# A minibinder against an SRPBCC domain-containing protein

The binder covered a patch of aromatic and other nonpolar side chains on the target, flanked by a helix and by loops rich in aspartate. The target was an SRPBCC domain-containing protein from Alphaproteobacteria, and the starting design was a helical minibinder of 87 residues.

Target sequence: MTTETTLRLERQISLSPEKCFVLWSDPARVADWWGPRDDTGKPFKAHSVDWDVEKGRRWRIGMTAPDGRVFWQEGEFLHIEESRELRFSFRWIDDGGARGPATTVTVKFEADGPGTRLIFIQSGFVDPETRDSHAGGWKECLDRLVLATQYSQEAAT

Starting binder: MDELEEELLEIAAKNPDDPWVQAYARRYLRMRAFLAYLIEHGGDPEEIEELAQYMRIYLYPFMFLIYQFERRFRDDDDDDDDRRRRR

Every structure and binding effect described here was computed, not measured.

Binder helix 3 lay across target Phe44, Phe71 and Trp92, while helix 2 met the target helix around Glu129 and Ser133. Helix 1 reached target Arg69, and helix 4 reached target Asp39. Each mutant was made from the best design so far, called the template.

## Helix 3 and the flanking charges

In the first mutant, binder Tyr58, which grazed target Glu129 and Thr130, was changed to Lys. The mutant was predicted to lose affinity and was set aside. It could not be placed reliably on the target, so no contacts explained the loss. The nearby glutamate was apparently not enough to make lysine a good substitute for the ring.

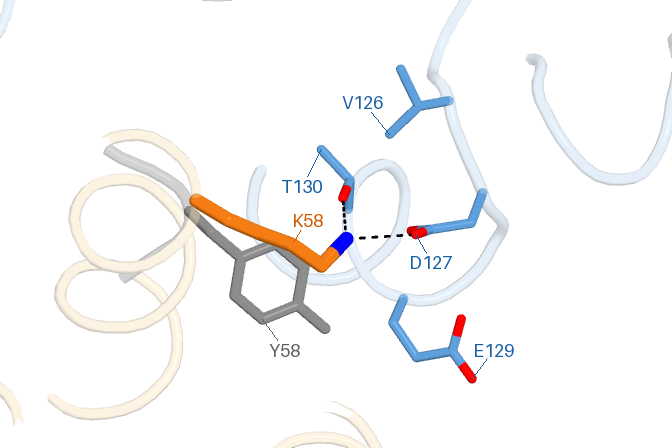
Binder Tyr58 to Lys near target Asp127, Glu129 and Thr130, with the old side chain gray, the new one orange and target residues blue. Dashes in these pictures mark polar contacts in a single prediction; the text follows the consensus of the predictions, so the two can differ.

The next mutant combined binder Tyr60 to Phe, Arg71 to Met and Arg74 to Leu. Tyr60 had rested against target Phe71, Trp92 and Asp94, Arg71 had hydrogen-bonded to the target Asp38 backbone, and both arginines had contacted target Asp39. In silico, affinity was about level with the template, which was retained. Phe60 kept the same neighbours and Met71 still touched Asp39, but the hydrogen bond and the Arg74 salt bridge disappeared. Those polar contacts seemed dispensable in this setting.

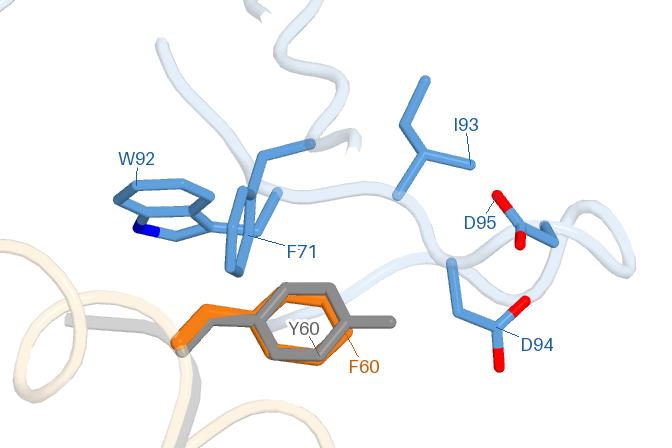
Binder Tyr60 to Phe beside target Phe71, Trp92 and Asp94.

Binder Leu4 to Asp was paired with Asp18 to Glu. Leu4 had only brushed target Arg69, and Asp18, in a loop, had no lasting target contact. Relative to the template, predicted affinity was raised, and both replacements were carried forward. Asp4 formed a salt bridge with Arg69, while Glu18 remained free. Binder Tyr60 also gained hydrogen bonds to the backbone of target Val70, Trp72 and Ile93, and binder Trp20 let go of target Asp132. The new charge pair was a plausible cause, though it was never tested alone.

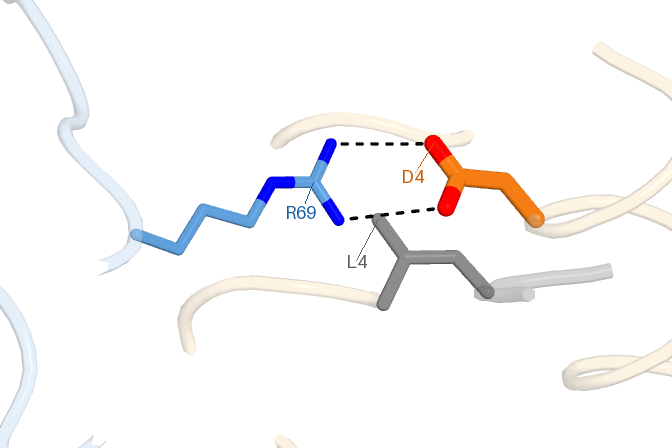
Binder Leu4 to Asp beside target Arg69.

## The strands around target Phe71 and Trp92

Binder Tyr60 to Asn was then tried alone. Besides making those backbone bonds, the tyrosine had lain against target Phe71, Trp92, Ile93 and Asp94. Modelled binding was far weaker than that of the template, which stayed. No dependable bound structure emerged. With its neighbours unchanged, the short amide probably could not make up for the ring's reach and packing.

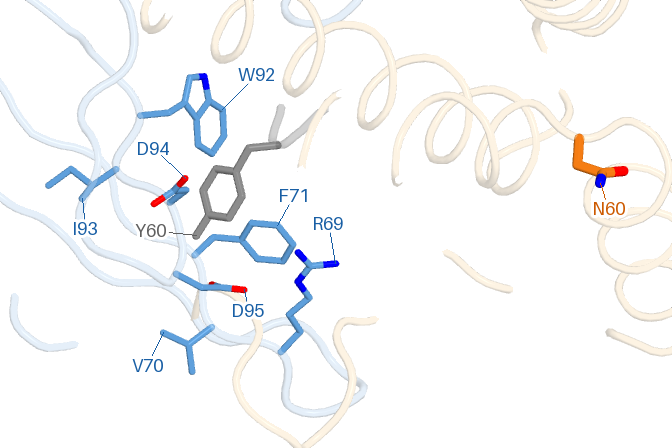
Binder Tyr60 to Asn, overlaid on the template's pose, near target Phe71, Trp92 and Ile93.

Binder Ile57 to Lys came with Phe69 to Leu and Glu70 to Leu. Ile57 had nestled against target Trp92, Asp94 and Gly100; Phe69 had skimmed target Asp39, to which the Glu70 backbone hydrogen-bonded. This mutant was expected to lose much of its affinity and was dropped. Its placement was uncertain. Burying a charge beside Trp92 may have been costly, but the other replacements could have contributed.

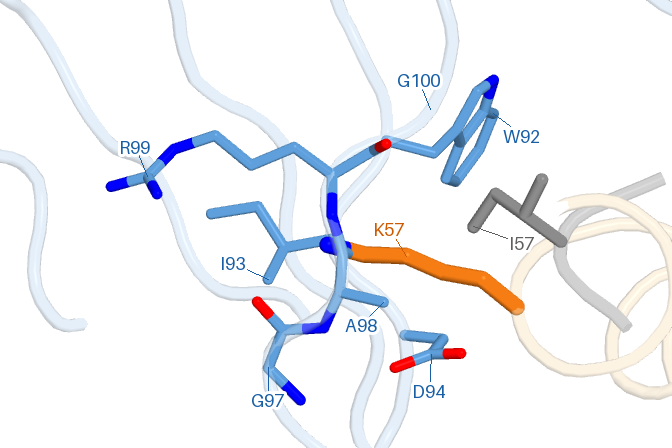
Binder Ile57 to Lys, overlaid on the template's pose, near target Trp92, Asp94 and Gly100.

Binder Tyr60 to Gln and Arg74 to Gln replaced the ring lying on target Phe71 and Trp92 and an arginine that by now had no stable partner. Computed affinity declined sharply, and the template was kept. The complex could not be modelled with confidence. Loss of the ring seemed the likelier cause, as with Asn alone.

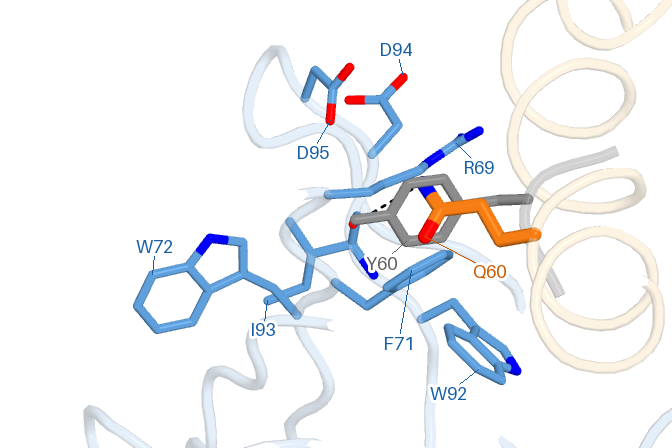
Binder Tyr60 to Gln among target Arg69, Phe71 and Trp92.

Binder Tyr60 to Asn returned alongside Pro61 to Glu and Phe69 to Asn. Tyr60 had bonded to the target strands, Pro61 had touched target Trp92 and His134, and Phe69 had grazed target Asp39. Against the template, predicted affinity rose, and all three replacements were adopted. Asn60 hydrogen-bonded to target Arg69 and touched Phe71, and Glu61 lay against Trp92. Binder Ile57 extended its contacts to target Ile93, Ala98 and Arg99, while helix 2 lost some packing.

A replacement that had fared badly alone was thus acceptable in company. Proline lacks the backbone NH that a helix normally uses, so its removal may have let helix 3 settle differently, although no mutant separated this from the change at binder position 69.

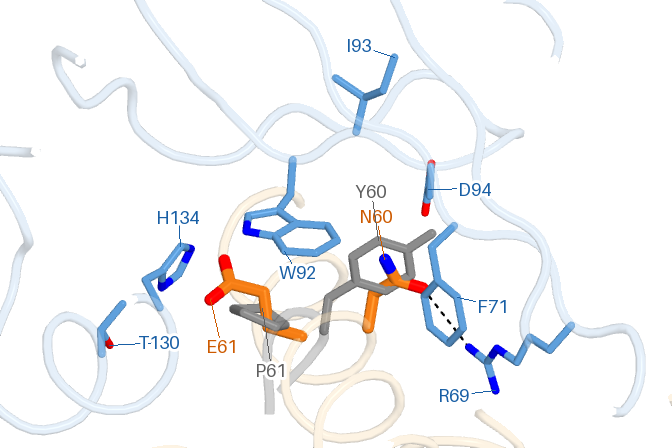
Binder Tyr60 to Asn and Pro61 to Glu near target Arg69, Phe71, Trp92 and His134.

## The periphery and the target loops

Binder Arg87 to Lys altered the last residue of the chain, which had no persistent target contact. Modelled binding was on par with the template, and the replacement was not kept. Lys87 was equally unengaged, as might be expected of a like-charged swap away from the interface, although binder Tyr67 picked up target Phe44.

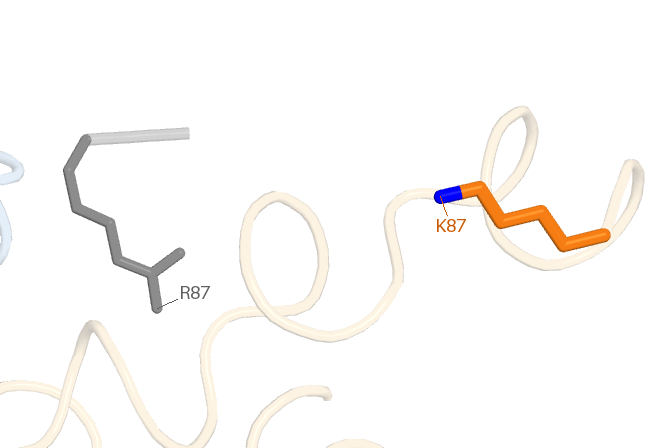
Binder Arg87 to Lys, with the old binder overlaid on the new pose and no target residue close enough to draw.

Binder Tyr24 to Asp, Gln53 to Glu and Ile57 to Tyr were made together. Tyr24 had lightly touched target Thr130 and Ser133, Gln53 had met target Ala98, and Ile57 had fitted between target Trp92 to Asp94 and Ala98 to Gly100. The prediction was a large loss of affinity, so the template stood. No reliable pose was found. Tyrosine may have been too bulky for the isoleucine's niche, and the added carboxylates may have been repelled by an already acidic surface.

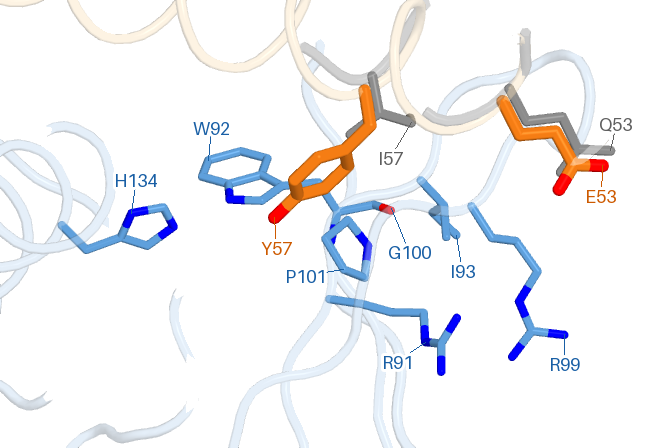
Binder Ile57 to Tyr and Gln53 to Glu, overlaid on the template's pose, near target Trp92, Arg99 and Gly100.

Another mutant carried binder Tyr24 to Phe, Tyr67 to Ala and Gln68 to Arg. Tyr24 had skimmed the target helix, and Tyr67 had covered target Ala65, Asp67, Arg69 and Phe71. Gln68 had touched target Pro36 and Phe44 and shared a backbone hydrogen bond with Asp39. In silico, affinity improved, and this mutant became the template. Arg68 kept the glutamine's contacts and reached target Gly136 and Gly137, hydrogen-bonding to the Gly136 backbone. Ala67 sat against target Phe44 and Phe71, while Phe24 only brushed Ser133. Glycines leave their backbone accessible, which may have suited the long arginine, and alanine may have allowed a closer fit, but the contributions were not separated.

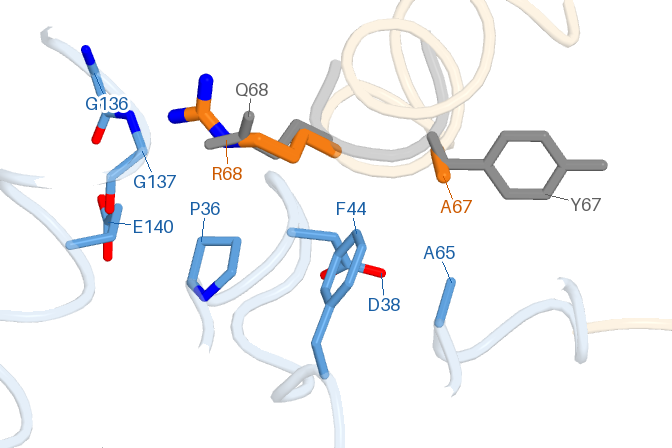
Binder Gln68 to Arg and Tyr67 to Ala near target Pro36, Phe44, Gly136 and Gly137.

Binder Arg68 to Asn, Arg71 to Leu and Arg72 to His followed. All three arginines had hydrogen-bonded through their backbones to target Asp39; Arg68 had also reached the target glycines, and Arg71 had touched target Thr40. Predicted affinity was greatly lowered, and the mutant was discarded. It had no trustworthy placement. The shorter reach at position 68 and the loss of positive charge beside an acidic loop were both possible causes.

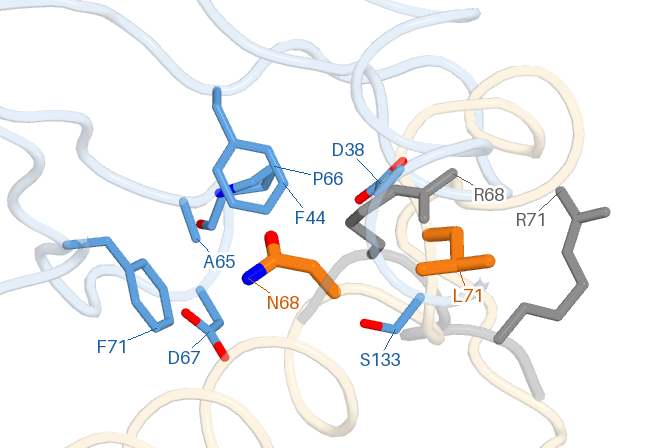
Binder Arg68 to Asn and Arg71 to Leu, overlaid on the template's pose, near target Asp38, Phe44 and Asp67.

## The nonpolar patch around target Phe44

Binder Arg27 to His was combined with Asn60 to Met and Arg68 to Tyr. Arg27 had formed a salt bridge with target Asp127 and a hydrogen bond with Thr130. Asn60 had bonded to target Arg69, and Arg68 had spanned target Pro36, Phe44 and the glycines. Computed binding was far weaker, leaving the template unchanged. His27 lost steady contact, and Met60 touched target Phe71 and Ile93 without the Arg69 bond. Tyr68 added target Arg37, Asp38 and Glu140 to its neighbours. The lost polar interactions may have outweighed this wider contact.

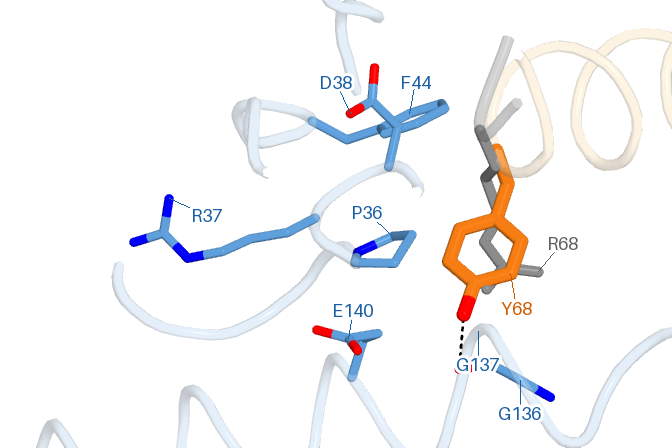
Binder Arg68 to Tyr among target Pro36, Arg37, Phe44 and Glu140.

Binder Asn60 to His, Met63 to Ile and Phe64 to Leu all fell on helix 3. The first two residues had contacted target Arg69 and Phe71, and Phe64 had sat among target Pro36, Phe44, Met63, Phe71 and Trp92. The mutant was predicted to lose affinity heavily and was not kept. Its bound arrangement was unresolved. Leucine may have underfilled the aromatic patch, and the beta-branched isoleucine may have suited the helix less well than methionine.

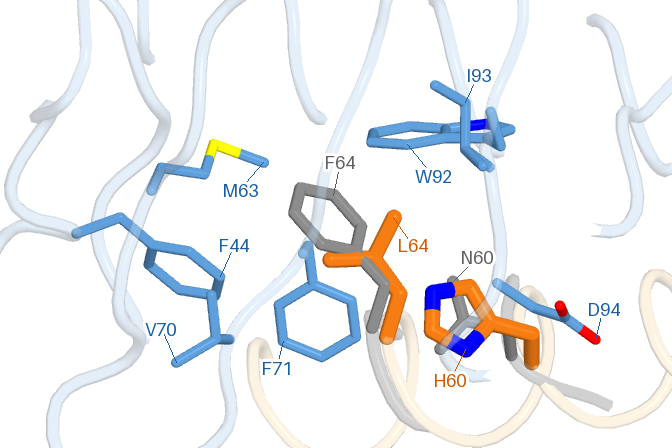
Binder Phe64 to Leu and Asn60 to His near target Phe44, Met63, Phe71 and Trp92.

Binder Phe64 to Leu was also tried with Ile57 to Leu and Arg68 to Tyr. Phe64 had occupied the aromatic patch, with Ile57 beside target Trp92 on one side and Arg68 beside target Pro36 on the other. In silico, affinity fell steeply, and the template remained. Again no pose was dependable. Both mutants containing Leu64 had fared badly, which suggested a preference for the ring without isolating it.

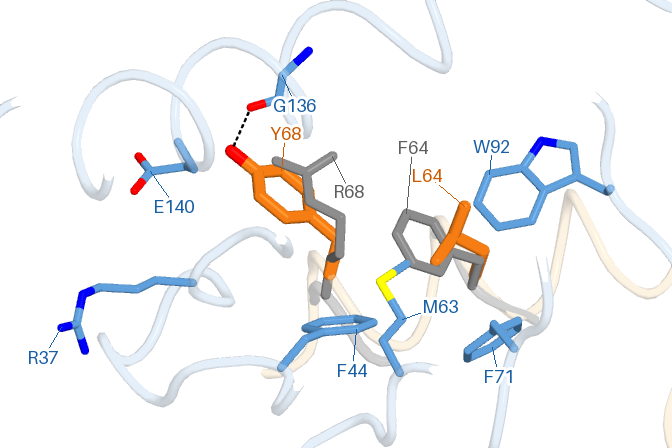
Binder Arg68 to Tyr and Phe64 to Leu near target Phe44, Met63, Trp92 and Gly136.

## The target helix and the neighbouring strands

Binder Trp20 to Leu changed a helix 2 residue that no longer held any steady target contact. Relative to the template, predicted affinity was raised, and Leu20 was carried forward. It settled against target Glu129 and Ser133. Binder Ala23 and Phe24 also gained contact with Glu129, and Phe24 with target Thr130, although binder Arg68 released target Gly136. The compact, nonpolar leucine probably let helix 2 lie closer to the target helix.

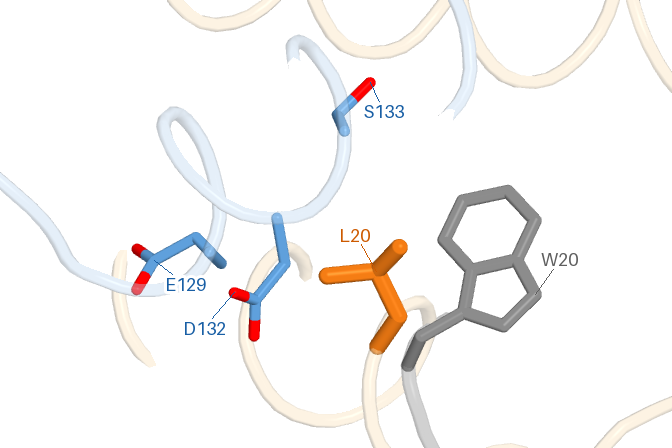
Binder Trp20 to Leu beside target Glu129, Asp132 and Ser133.

Binder Leu20 to Arg put a positive charge where leucine had met target Glu129 and Ser133. Modelled binding was weaker than that of the template, so leucine stayed. Arg20 found no lasting partner despite the nearby acids, and the new contacts of binder Ala23 and Phe24 vanished. Fit seemed to matter more here than complementary charge.

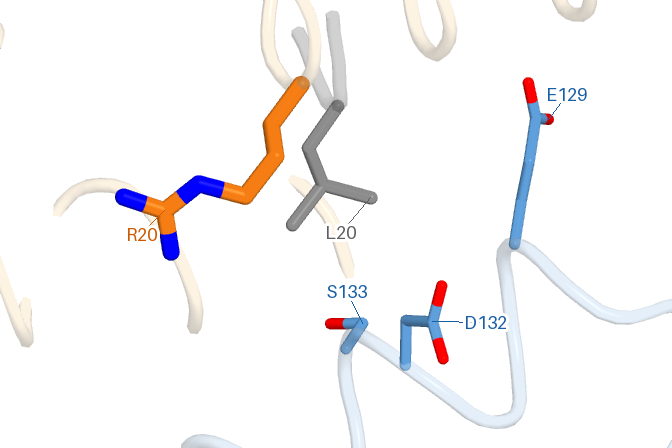
Binder Leu20 to Arg beside target Glu129, Asp132 and Ser133.

Binder Asn60 to Tyr was joined by Phe64 to Met and Asn69 to His. Asn60 had bonded to target Arg69, Phe64 had filled the aromatic patch, and Asn69 had grazed target Asp39. The mutant was expected to lose affinity and was set aside. Tyr60 regained backbone bonds to target Trp72 and Ile93, and Met64 kept the phenylalanine's neighbours. However, position 60 lost its Arg69 bond, and binder Ile57 lost target Trp92 and Ile93. The tyrosine may have displaced Ile57 in this setting, or the flexible methionine may have fitted less snugly than a ring.

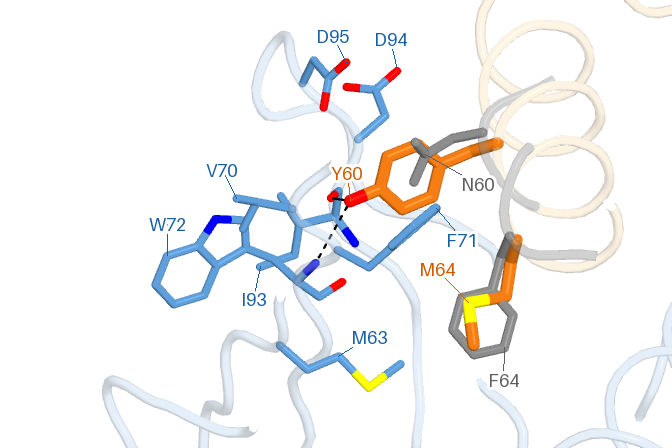
Binder Asn60 to Tyr and Phe64 to Met near target Met63, Phe71, Trp72 and Ile93.

Binder Leu20 to Tyr placed a ring where leucine had touched target Glu129 and Ser133. Computed affinity declined, and the template was retained. Tyr20 leaned on target Asp132 instead, while binder Phe24 and Arg27 lost packing against Glu129. Like tryptophan and arginine, tyrosine was probably too large to let the helices sit as closely.

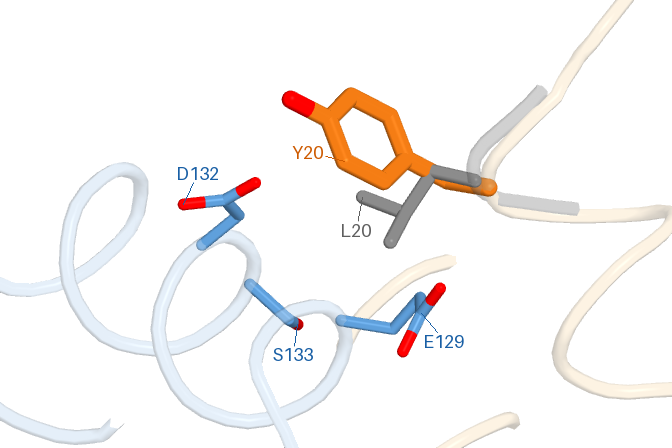
Binder Leu20 to Tyr beside target Glu129, Asp132 and Ser133.

## The interface as a whole

The best design was the template produced by binder Trp20 to Leu. It also carried Leu4 to Asp, Asp18 to Glu, Tyr24 to Phe, Tyr60 to Asn, Pro61 to Glu, Tyr67 to Ala, Gln68 to Arg and Phe69 to Asn. It was predicted to bind far better than the starting design, and its interface was modelled with confidence.

Final binder: MDEDEEELLEIAAKNPDEPLVQAFARRYLRMRAFLAYLIEHGGDPEEIEELAQYMRIYLNEFMFLIARNERRFRDDDDDDDDRRRRR

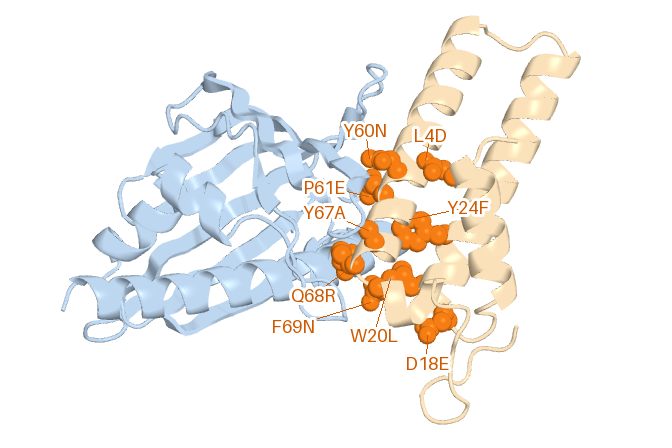
The whole final complex, with the target pale blue, the binder pale orange and side chains that differ from the start as orange spheres.

The predictions favored a binder whose helix 3 carried the interface, with Ile57 beside target Trp92, an aromatic Phe64 in the nonpolar patch, a small Ala67, and a long Arg68 reaching the target helix. These preferences rested on contacts and combined replacements. Binder position 60 depended on context: it favored a ring while Pro61 and Phe69 were present, but accepted Asn together with Glu61 and Asn69. Single replacements supported a compact, nonpolar Leu20 and tyrosine over lysine at position 58. At the rim, the favored design paired binder Asp4 with target Arg69, and binder Arg27, Arg56 and Arg74 with target Asp127, Asp94 and Asp67, respectively.

The predictions disfavored large aromatics or arginine at binder position 20, and an amide at 60 without the accompanying changes. They also went against the combinations that replaced Ile57 or Phe64, or removed Arg68 along with other arginines facing the target's acidic loops.